The target is an acetyltransferase of the GNAT family.

Target sequence: MFFGVGGETPVSRSDERSESGPQMSTIHESAAVETATKAEEQQVINTLVLAFGSDPMMRWFYPSPNDYMEHFPEFARIYGGKAFERGTAHTLHDFAAAALWLPPGVHPDEDALVALFQDALPEERLAHAFSVMEQLETYHPTEPYWHLPLIGVGPTQQRRGYGSALMEHALETCDREGELAYLESSNPLNISLYVRHGFEILGVIQEGAMPPLIPMVRTPQE

Starting binder, a 64-residue miniprotein: MSEREENLKELYEQIIKFFKKNGRIKSIEKFKEFYEEVISNEDLSAEEALYKLLEYFRKLIKEK

A model of the two together, with the target as the first chain:
Amino acid sequence: MFFGVGGETPVSRSDERSESGPQMSTIHESAAVETATKAEEQQVINTLVLAFGSDPMMRWFYPSPNDYMEHFPEFARIYGGKAFERGTAHTLHDFAAAALWLPPGVHPDEDALVALFQDALPEERLAHAFSVMEQLETYHPTEPYWHLPLIGVGPTQQRRGYGSALMEHALETCDREGELAYLESSNPLNISLYVRHGFEILGVIQEGAMPPLIPMVRTPQE
Amino acid sequence: MSEREENLKELYEQIIKFFKKNGRIKSIEKFKEFYEEVISNEDLSAEEALYKLLEYFRKLIKEK
């Protein structure tokens, strides 16, 4: 049971798109992607704090900047932090961008996530959070899948192909191992990034005044 | 083509693909008409247009 992914743009560098080949640029950048170690966890979390500060779902859950700064770092550690233990946390260019991936069978600590929301959210938003979590279960693949809980590009580092480079790097493993990839998009501006990397929309989740959350899945590519 | 146009087109194509996979022919026709209204409205930002498309997508899913 997982909560949405936000994070980041960009589709690609629009001023350079008159040619054929932004994919060639991102293939070159994916070679710069490195595994982030446990010792680098705080630097990755800092990048994600910056990247998700304008995420529509995070703004809805934590509209106060103080609440966001207090609670988002712990949310990120609970939701995607097992990536550091599994060697599936990725970054590039001195933490300009980062992605936390969970391999098949690895899941966030749901009890810790529930406790975090119970401590941080008023009852009304808590009810919506639980309703969304329940609906998300219906979209999770039954086959083995890689989950992308968090991907983010620092606000000053956007439109350099870093989101695509992170995606290409991780999806190479999905393709080699014949495994699905799964995410929920919390920012509709990011849907085109995921579509370009082979993700397809499974549905849409929205409760009350929340922004929509878009579950998406990718079949491995040859 | 502008970044706005590309993002809207990609979402549109994904939603049409969803309805095709689910045999929802009337939803395809309705969504195409709505899409044409949204893209022709130059007063909408890219973000506003994307939210309108997603809102209508959810509405059509609920209608079966």

Every structure and every verdict on binding here comes from a computed prediction, not a measurement.

## Trial 1: R58Q

Does the binder mutation R58Q enhance predicted affinity over the starting design? No, it diminishes it.

In the binder's third helix, R58 lies against the target's V204 and Q206 and hydrogen bonds to the backbone of Q206. Glutamine, shorter and uncharged, does all the same things, so the contacts don't explain the drop. The starting design remains the running best.

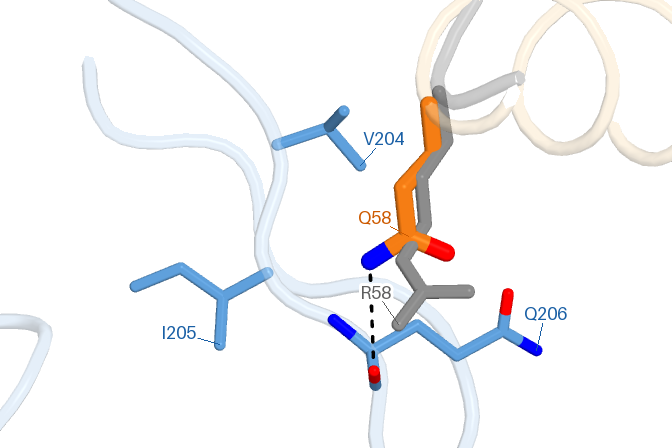
R58Q beside the target's V204, I205 and Q206, with the old side chain in gray, the new one in orange and target residues in blue. In every panel, a dashed line is a polar contact in that particular model; the discussion ignores those that don't recur across predictions.

## Trial 2: Y51W

Is it true that Y51W binds more poorly than the running best? Yes, according to the prediction.

Y51, also in helix 3, rests on the target's P188 and P212. Tryptophan keeps these and reaches the target's P56 and P211 too, while the binder's K17 stops packing against the target's E200. Aromatic rings often pair well with prolines, but this larger one may be too bulky to let the binder settle. Tyrosine stays.

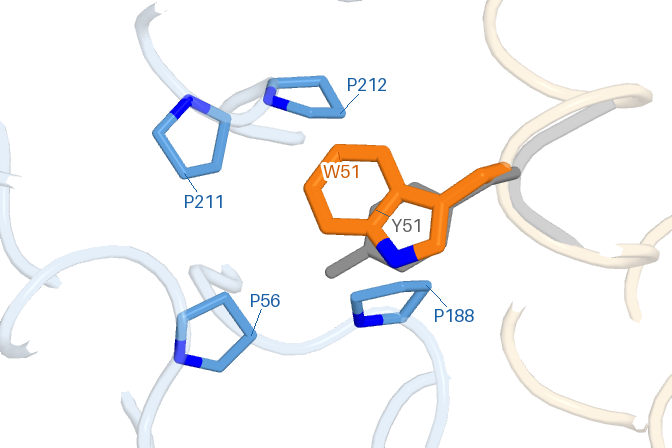
Y51W among the target's P56, P188, P211 and P212.

## Trial 3: F18M and I61V

Do F18M and I61V together tend to improve or spoil binding? They are predicted to spoil it badly.

F18, in helix 1, packs against the target's L202, whereas methionine only grazes I201 and L202. At position 61 in helix 3, isoleucine and valine both just brush the target's V204. Elsewhere, the binder's E10 loses its packing on the target's S192, and its Q14 loses a hydrogen bond to the backbone of the target's I201. Losing the broad ring is a plausible cause, but the two mutations aren't tested apart. Neither is kept.

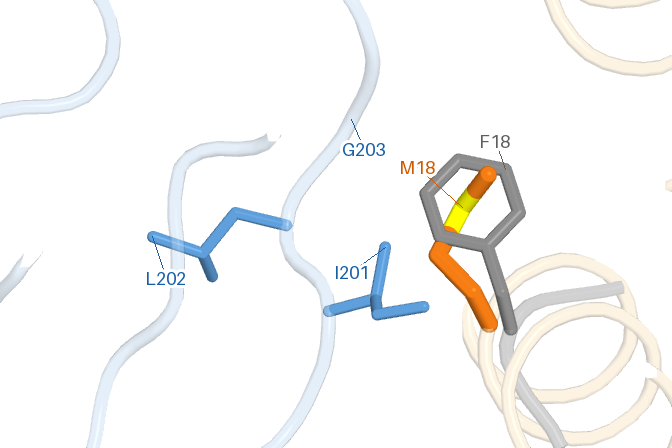
F18M next to the target's I201, L202 and G203.

## Trial 4: E47M and E55R

Does the variant with E47M and E55R show enhanced affinity over the running best? Yes, the model favors it.

Neither of these helix 3 glutamates has a steady contact with the target. M47 now lies on the target's P188 and L189, a nonpolar patch that should suit methionine better than a charged group, and R55 hydrogen bonds to the target's Q206.

Helix 1 gives something up: N7, L11 and Q14 lose, respectively, a hydrogen bond to the target's S192, packing on I191 and a hydrogen bond to the I201 backbone. Either mutation could account for the net gain, and both enter the running best.

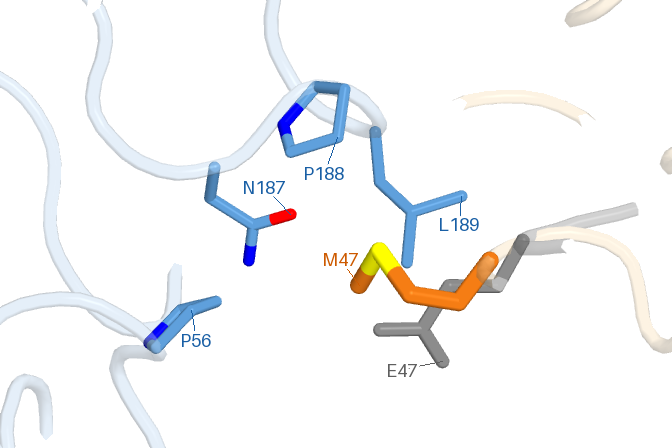
E47M near the target's P56, N187, P188 and L189.

## Trial 5: E10L and L54N

Would it be fair to say that E10L with L54N binds more poorly than the running best? Yes, predicted binding is far weaker.

Beforehand, E10 in helix 1 lies against the target's S192 and V195, and L54 in helix 3 nestles among the target's P188, P212 and I214. The variant can't be placed on the target with confidence, so there are no new contacts to read. A polar asparagine in that greasy spot is the natural suspect, though E10L may contribute. Both are dropped.

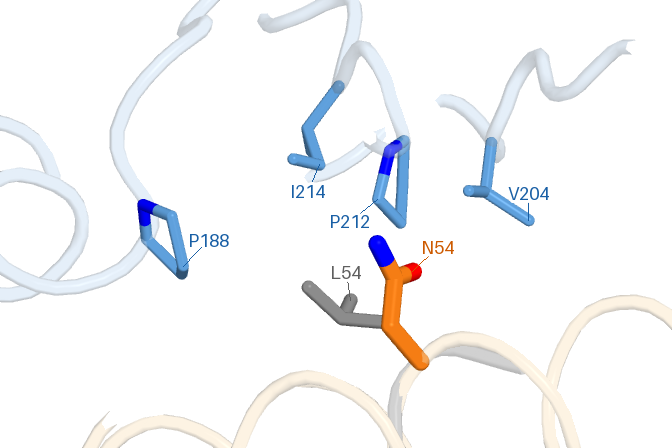
L54N with the target's P188, V204, P212 and I214, the variant overlaid on the earlier design's pose.

## Trial 6: R55M and R58Y

Do R55M and R58Y help or harm binding? In the prediction, they seem to do neither.

M55 trades arginine's hydrogen bond to the target's Q206 for packing on Q206 and P212. Y58 preserves the contacts with the target's V204 and Q206, including the backbone hydrogen bond. The binder's N7 also regains the target's S192, and its Y51 reaches P211. The arginines appear replaceable, although a gain at one site could mask a loss at the other. The running best is unchanged.

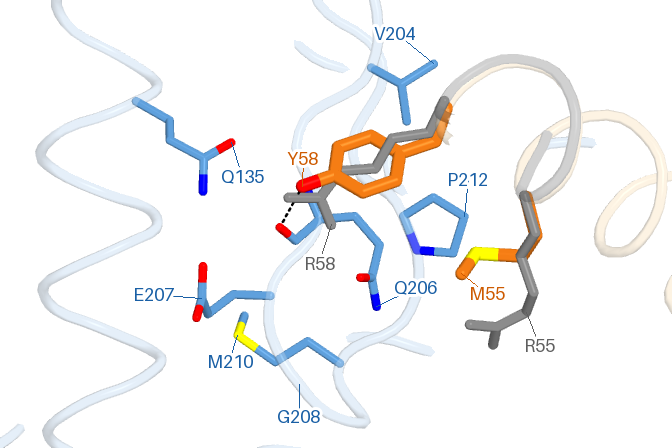
R55M and R58Y, with target residues including V204, Q206, M210 and P212.

## Trial 7: L54V

Does L54V enhance affinity over the running best? No, predicted affinity falls sharply.

Valine still touches the target's P212 and I214 but no longer reaches P188, and the binder's F57 loses the target's G203. Helix 1 gains contacts, among them a salt bridge from E10 to the target's R196, without making up the difference.

Being nonpolar is apparently not enough here. The site seems to need leucine's reach, which fits the result with L54N, and valine is also less comfortable in a helix. Leucine stays.

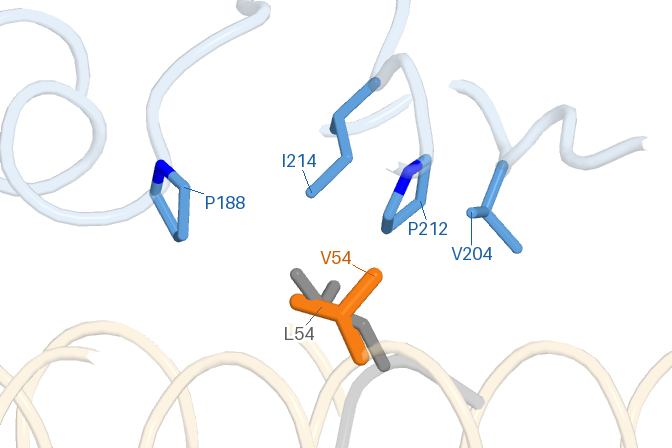
L54V among the target's P188, V204, P212 and I214.

## Trial 8: E3K and L11E

Is it true that E3K with L11E weakens binding relative to the running best? Yes, the computed loss is large.

Both sites are in helix 1. E3 forms a salt bridge with the target's R159, and L11 lightly touches the target's I191 and I201. The variant has no reliable modelled position. Lysine would bring a positive charge toward an arginine, and glutamate would put a negative one beside nonpolar side chains, so either could be responsible. Neither is carried forward.

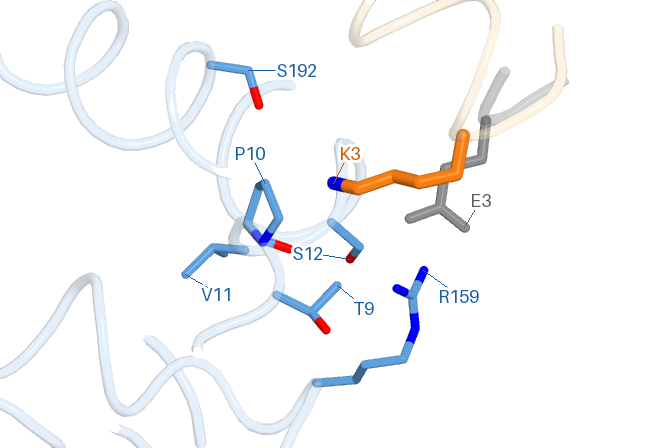
E3K with target residues including V11, S12, R159 and S192, the variant overlaid on the earlier design's pose.

## Trial 9: L11E and R55S

Does pairing L11E with R55S tend to improve or spoil binding? It spoils predicted binding by a wide margin.

The binder docks differently. E11 makes no lasting contact with the target, and neither does S55, where arginine had bonded to the target's Q206. Both variants containing L11E fare very poorly, which suggests that leucine matters more than its light contacts imply, perhaps by holding the binder's helices together. L11E is never tested alone, however. The running best stands.

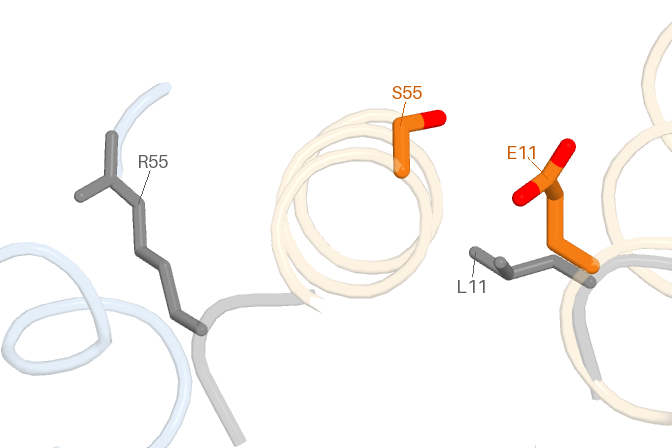
L11E and R55S, with the old binder overlaid on the new pose and no target residue near enough to draw.

## Trial 10: E6Q

Does E6Q show enhanced affinity over the running best? No, the two are predicted to be comparable.

E6, in helix 1, lies against the target's R13 and forms a salt bridge with it. Neutral glutamine lets go of the target, while the binder's N7 picks up its hydrogen bond to the target's S192. The salt bridge seems to be worth little, as is common for charge pairs exposed to water. E6 is retained.

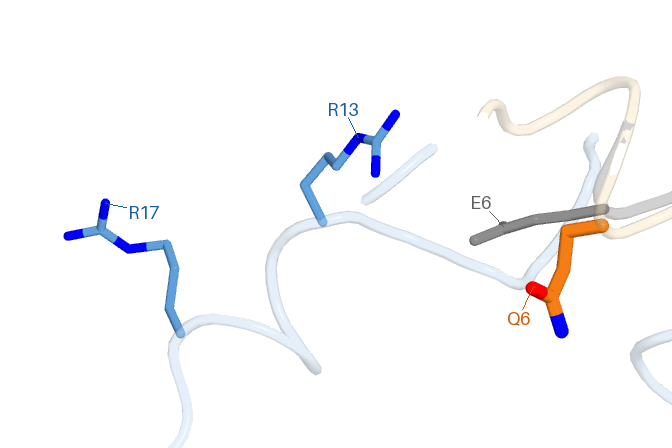
E6Q near the target's R13 and R17.

## Trial 11: R58K

Might R58K bind more poorly than the running best? No, modelled binding is about the same.

Lysine keeps the packing on the target's V204 and the hydrogen bond to the backbone of Q206, giving up only the packing on Q206. Arginine's particular head group seems unnecessary, but with no gain, the mutation isn't adopted.

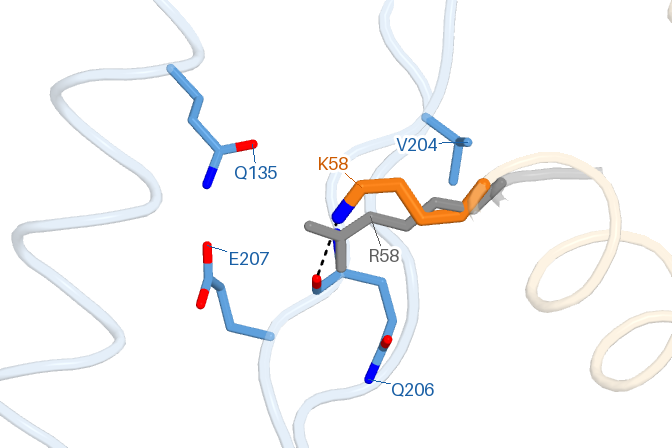
R58K beside the target's Q135, V204, Q206 and E207.

## Trial 12: F57Q

Does F57Q tend to improve or spoil binding? It is predicted to spoil it.

From helix 3, F57 spreads across the target's I201, G203 and V204. Glutamine holds on to V204 alone. New contacts elsewhere, including a hydrogen bond from the binder's R55 to the backbone of the target's M210, don't compensate. Glycine has no side chain, so G203 probably leaves a flat surface that a ring covers better than a slim polar group. Phenylalanine stays.

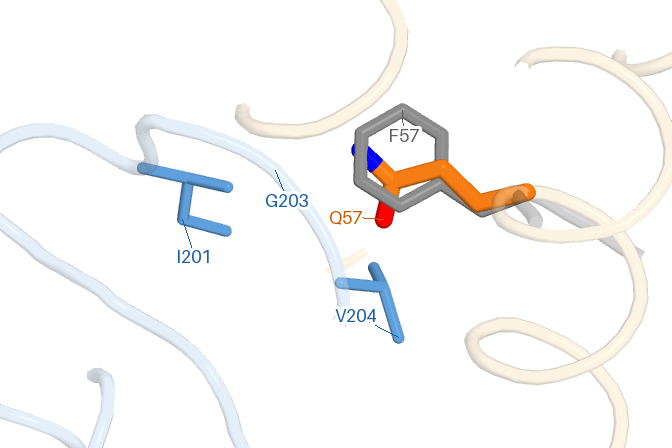
F57Q over the target's I201, G203 and V204.

## Trial 13: Y51M and R58H

Does the variant with Y51M and R58H show enhanced affinity? Yes, it is predicted to beat the running best.

M51 touches the same target prolines that Y51 does by this stage: P56, P188 and P212. H58 loses the backbone hydrogen bond to the target's Q206 but lies along V204, I205 and Q206. The binder's M47 now reaches the target's P56 as well, and R55 packs on P212.

Flexible methionine may fit among the prolines more easily than a stiff ring, consistent with the result for tryptophan, though this trial alone can't assign credit. Both mutations join the running best.

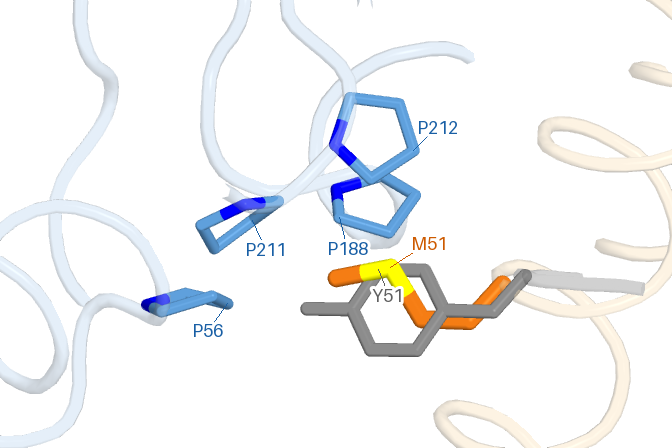
Y51M among the target's P56, P188, P211 and P212.

## Trial 14: H58K

Is it true that H58K binds more poorly than the running best? No, predicted binding is comparable.

Lysine keeps the target's V204 and Q206 but loses I205, and the binder's R55 gains a hydrogen bond to the backbone of the target's M210. Since lysine matches arginine in trial 11 and histidine here, the gain in trial 13 more likely comes from Y51M. H58 remains.

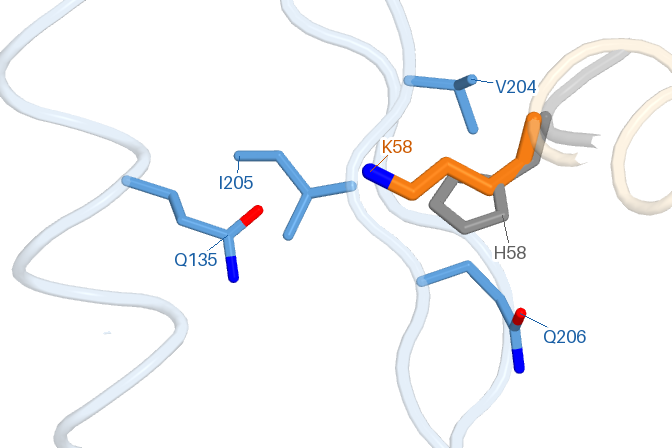
H58K beside the target's Q135, V204, I205 and Q206.

## Trial 15: N7Q

Does N7Q help or harm binding? It seems to do neither in the model.

N7, in helix 1, hydrogen bonds to the target's S192, while the longer glutamine merely skims L189 and S192. That bond has come and gone across the trials and appears to be dispensable. The running best keeps N7.

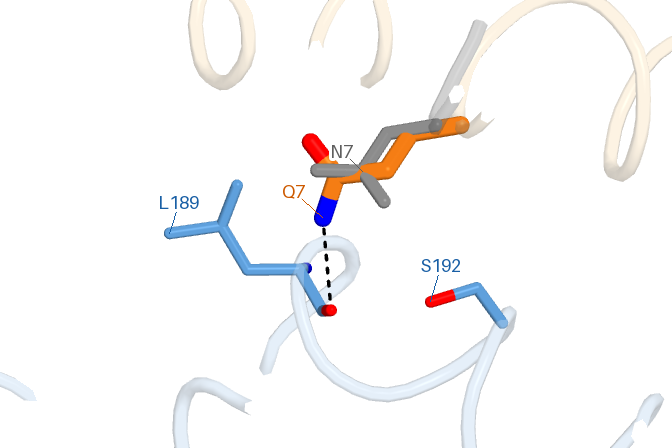
N7Q near the target's L189 and S192.

## Trial 16: N22R

Does N22R enhance affinity over the running best? No, computed affinity is similar.

N22, in helix 1, has no consistent target contact. Arginine stretches just far enough to graze the target's L202, which offers its charge no partner. The position seems peripheral, and the mutation is left out.

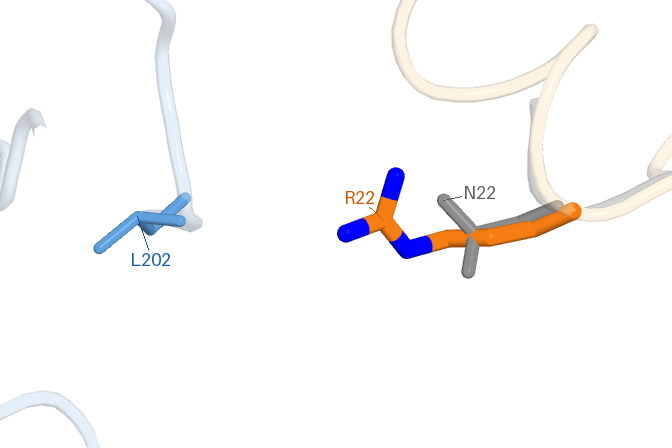
N22R near the target's L202.

## Trial 17: E10I

Should we expect E10I to bind more poorly than the running best? No, it is predicted to bind more strongly.

Isoleucine sits on the target's S192 and V195, just as glutamate does, and the binder's Q14 recovers its hydrogen bond to the backbone of the target's I201. A nonpolar side chain is probably a better neighbor for V195 than a charged one. That also points toward L54N as the trouble in trial 5, although leucine at position 10 is never tried alone. E10I is carried forward.

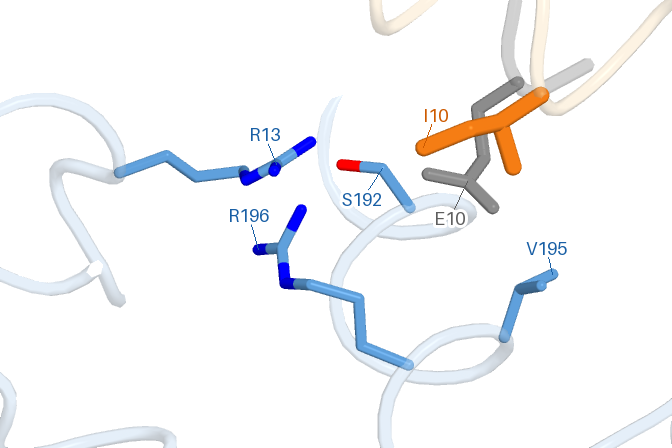
E10I with the target's R13, S192, V195 and R196.

## Trial 18: M47I

Does M47I tend to improve or spoil binding? The prediction suggests neither.

Isoleucine covers the target's P188 and L189 but doesn't extend to P56 as methionine does. Nonpolar cover over the first two may be all this position needs to provide. Methionine stays.

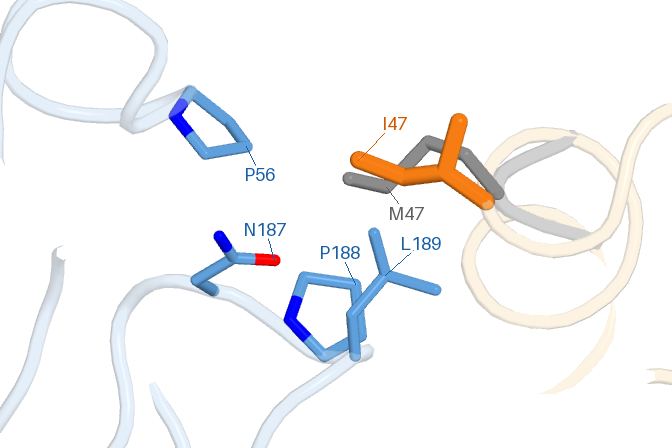
M47I near the target's P56, N187, P188 and L189.

## What this target wants

The best design overall comes from trial 17 and carries E10I, E47M, Y51M, E55R and R58H. It is predicted to bind far better than the starting design, with a confidently modelled interface.

Final binder: MSEREENLKILYEQIIKFFKKNGRIKSIEKFKEFYEEVISNEDLSAMEALMKLLRYFHKLIKEK

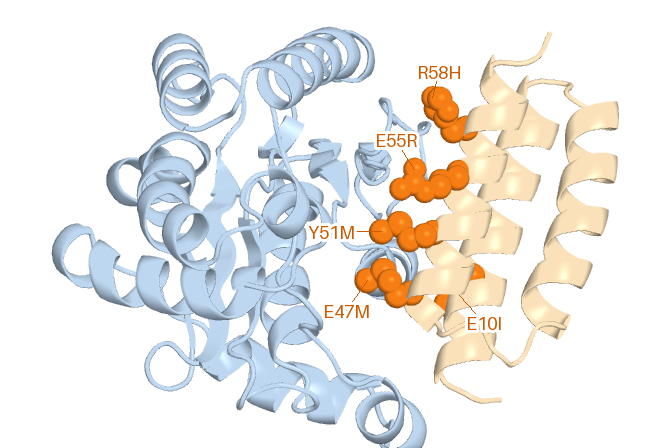
The final complex, with the target in pale blue, the binder in pale orange and the side chains that differ from the start as orange spheres.

The predictions favor well-fitted nonpolar side chains along the binder's helix 3. The clearest cases are leucine at 54, among the target's P188, P212 and I214, and phenylalanine at 57, across I201, G203 and V204. Methionine looks best among the residues tried at 51, and methionine or isoleucine serves at 47, which joins L50 on the target's P188 and L189.

On helix 1, they favor isoleucine at 10, against the target's S192 and V195. They also support keeping L11 and F18, on the target's I191 and L202, though that evidence comes from paired mutations. The binder's Q14 bonds to the backbone of the target's I201, and its K17 and K21 form salt bridges with E200, but these three are never mutated.

Binder positions 6, 7 and 22 tolerate the changes tried, and 58 accepts arginine, lysine or histidine. The predictions argue against shortening L54, making position 57 polar, enlarging 51 to tryptophan, placing glutamine at 58 and, less certainly, putting a negative charge at 11. Throughout, a suitable side chain on a nonpolar patch appears to count for more than simply adding contacts.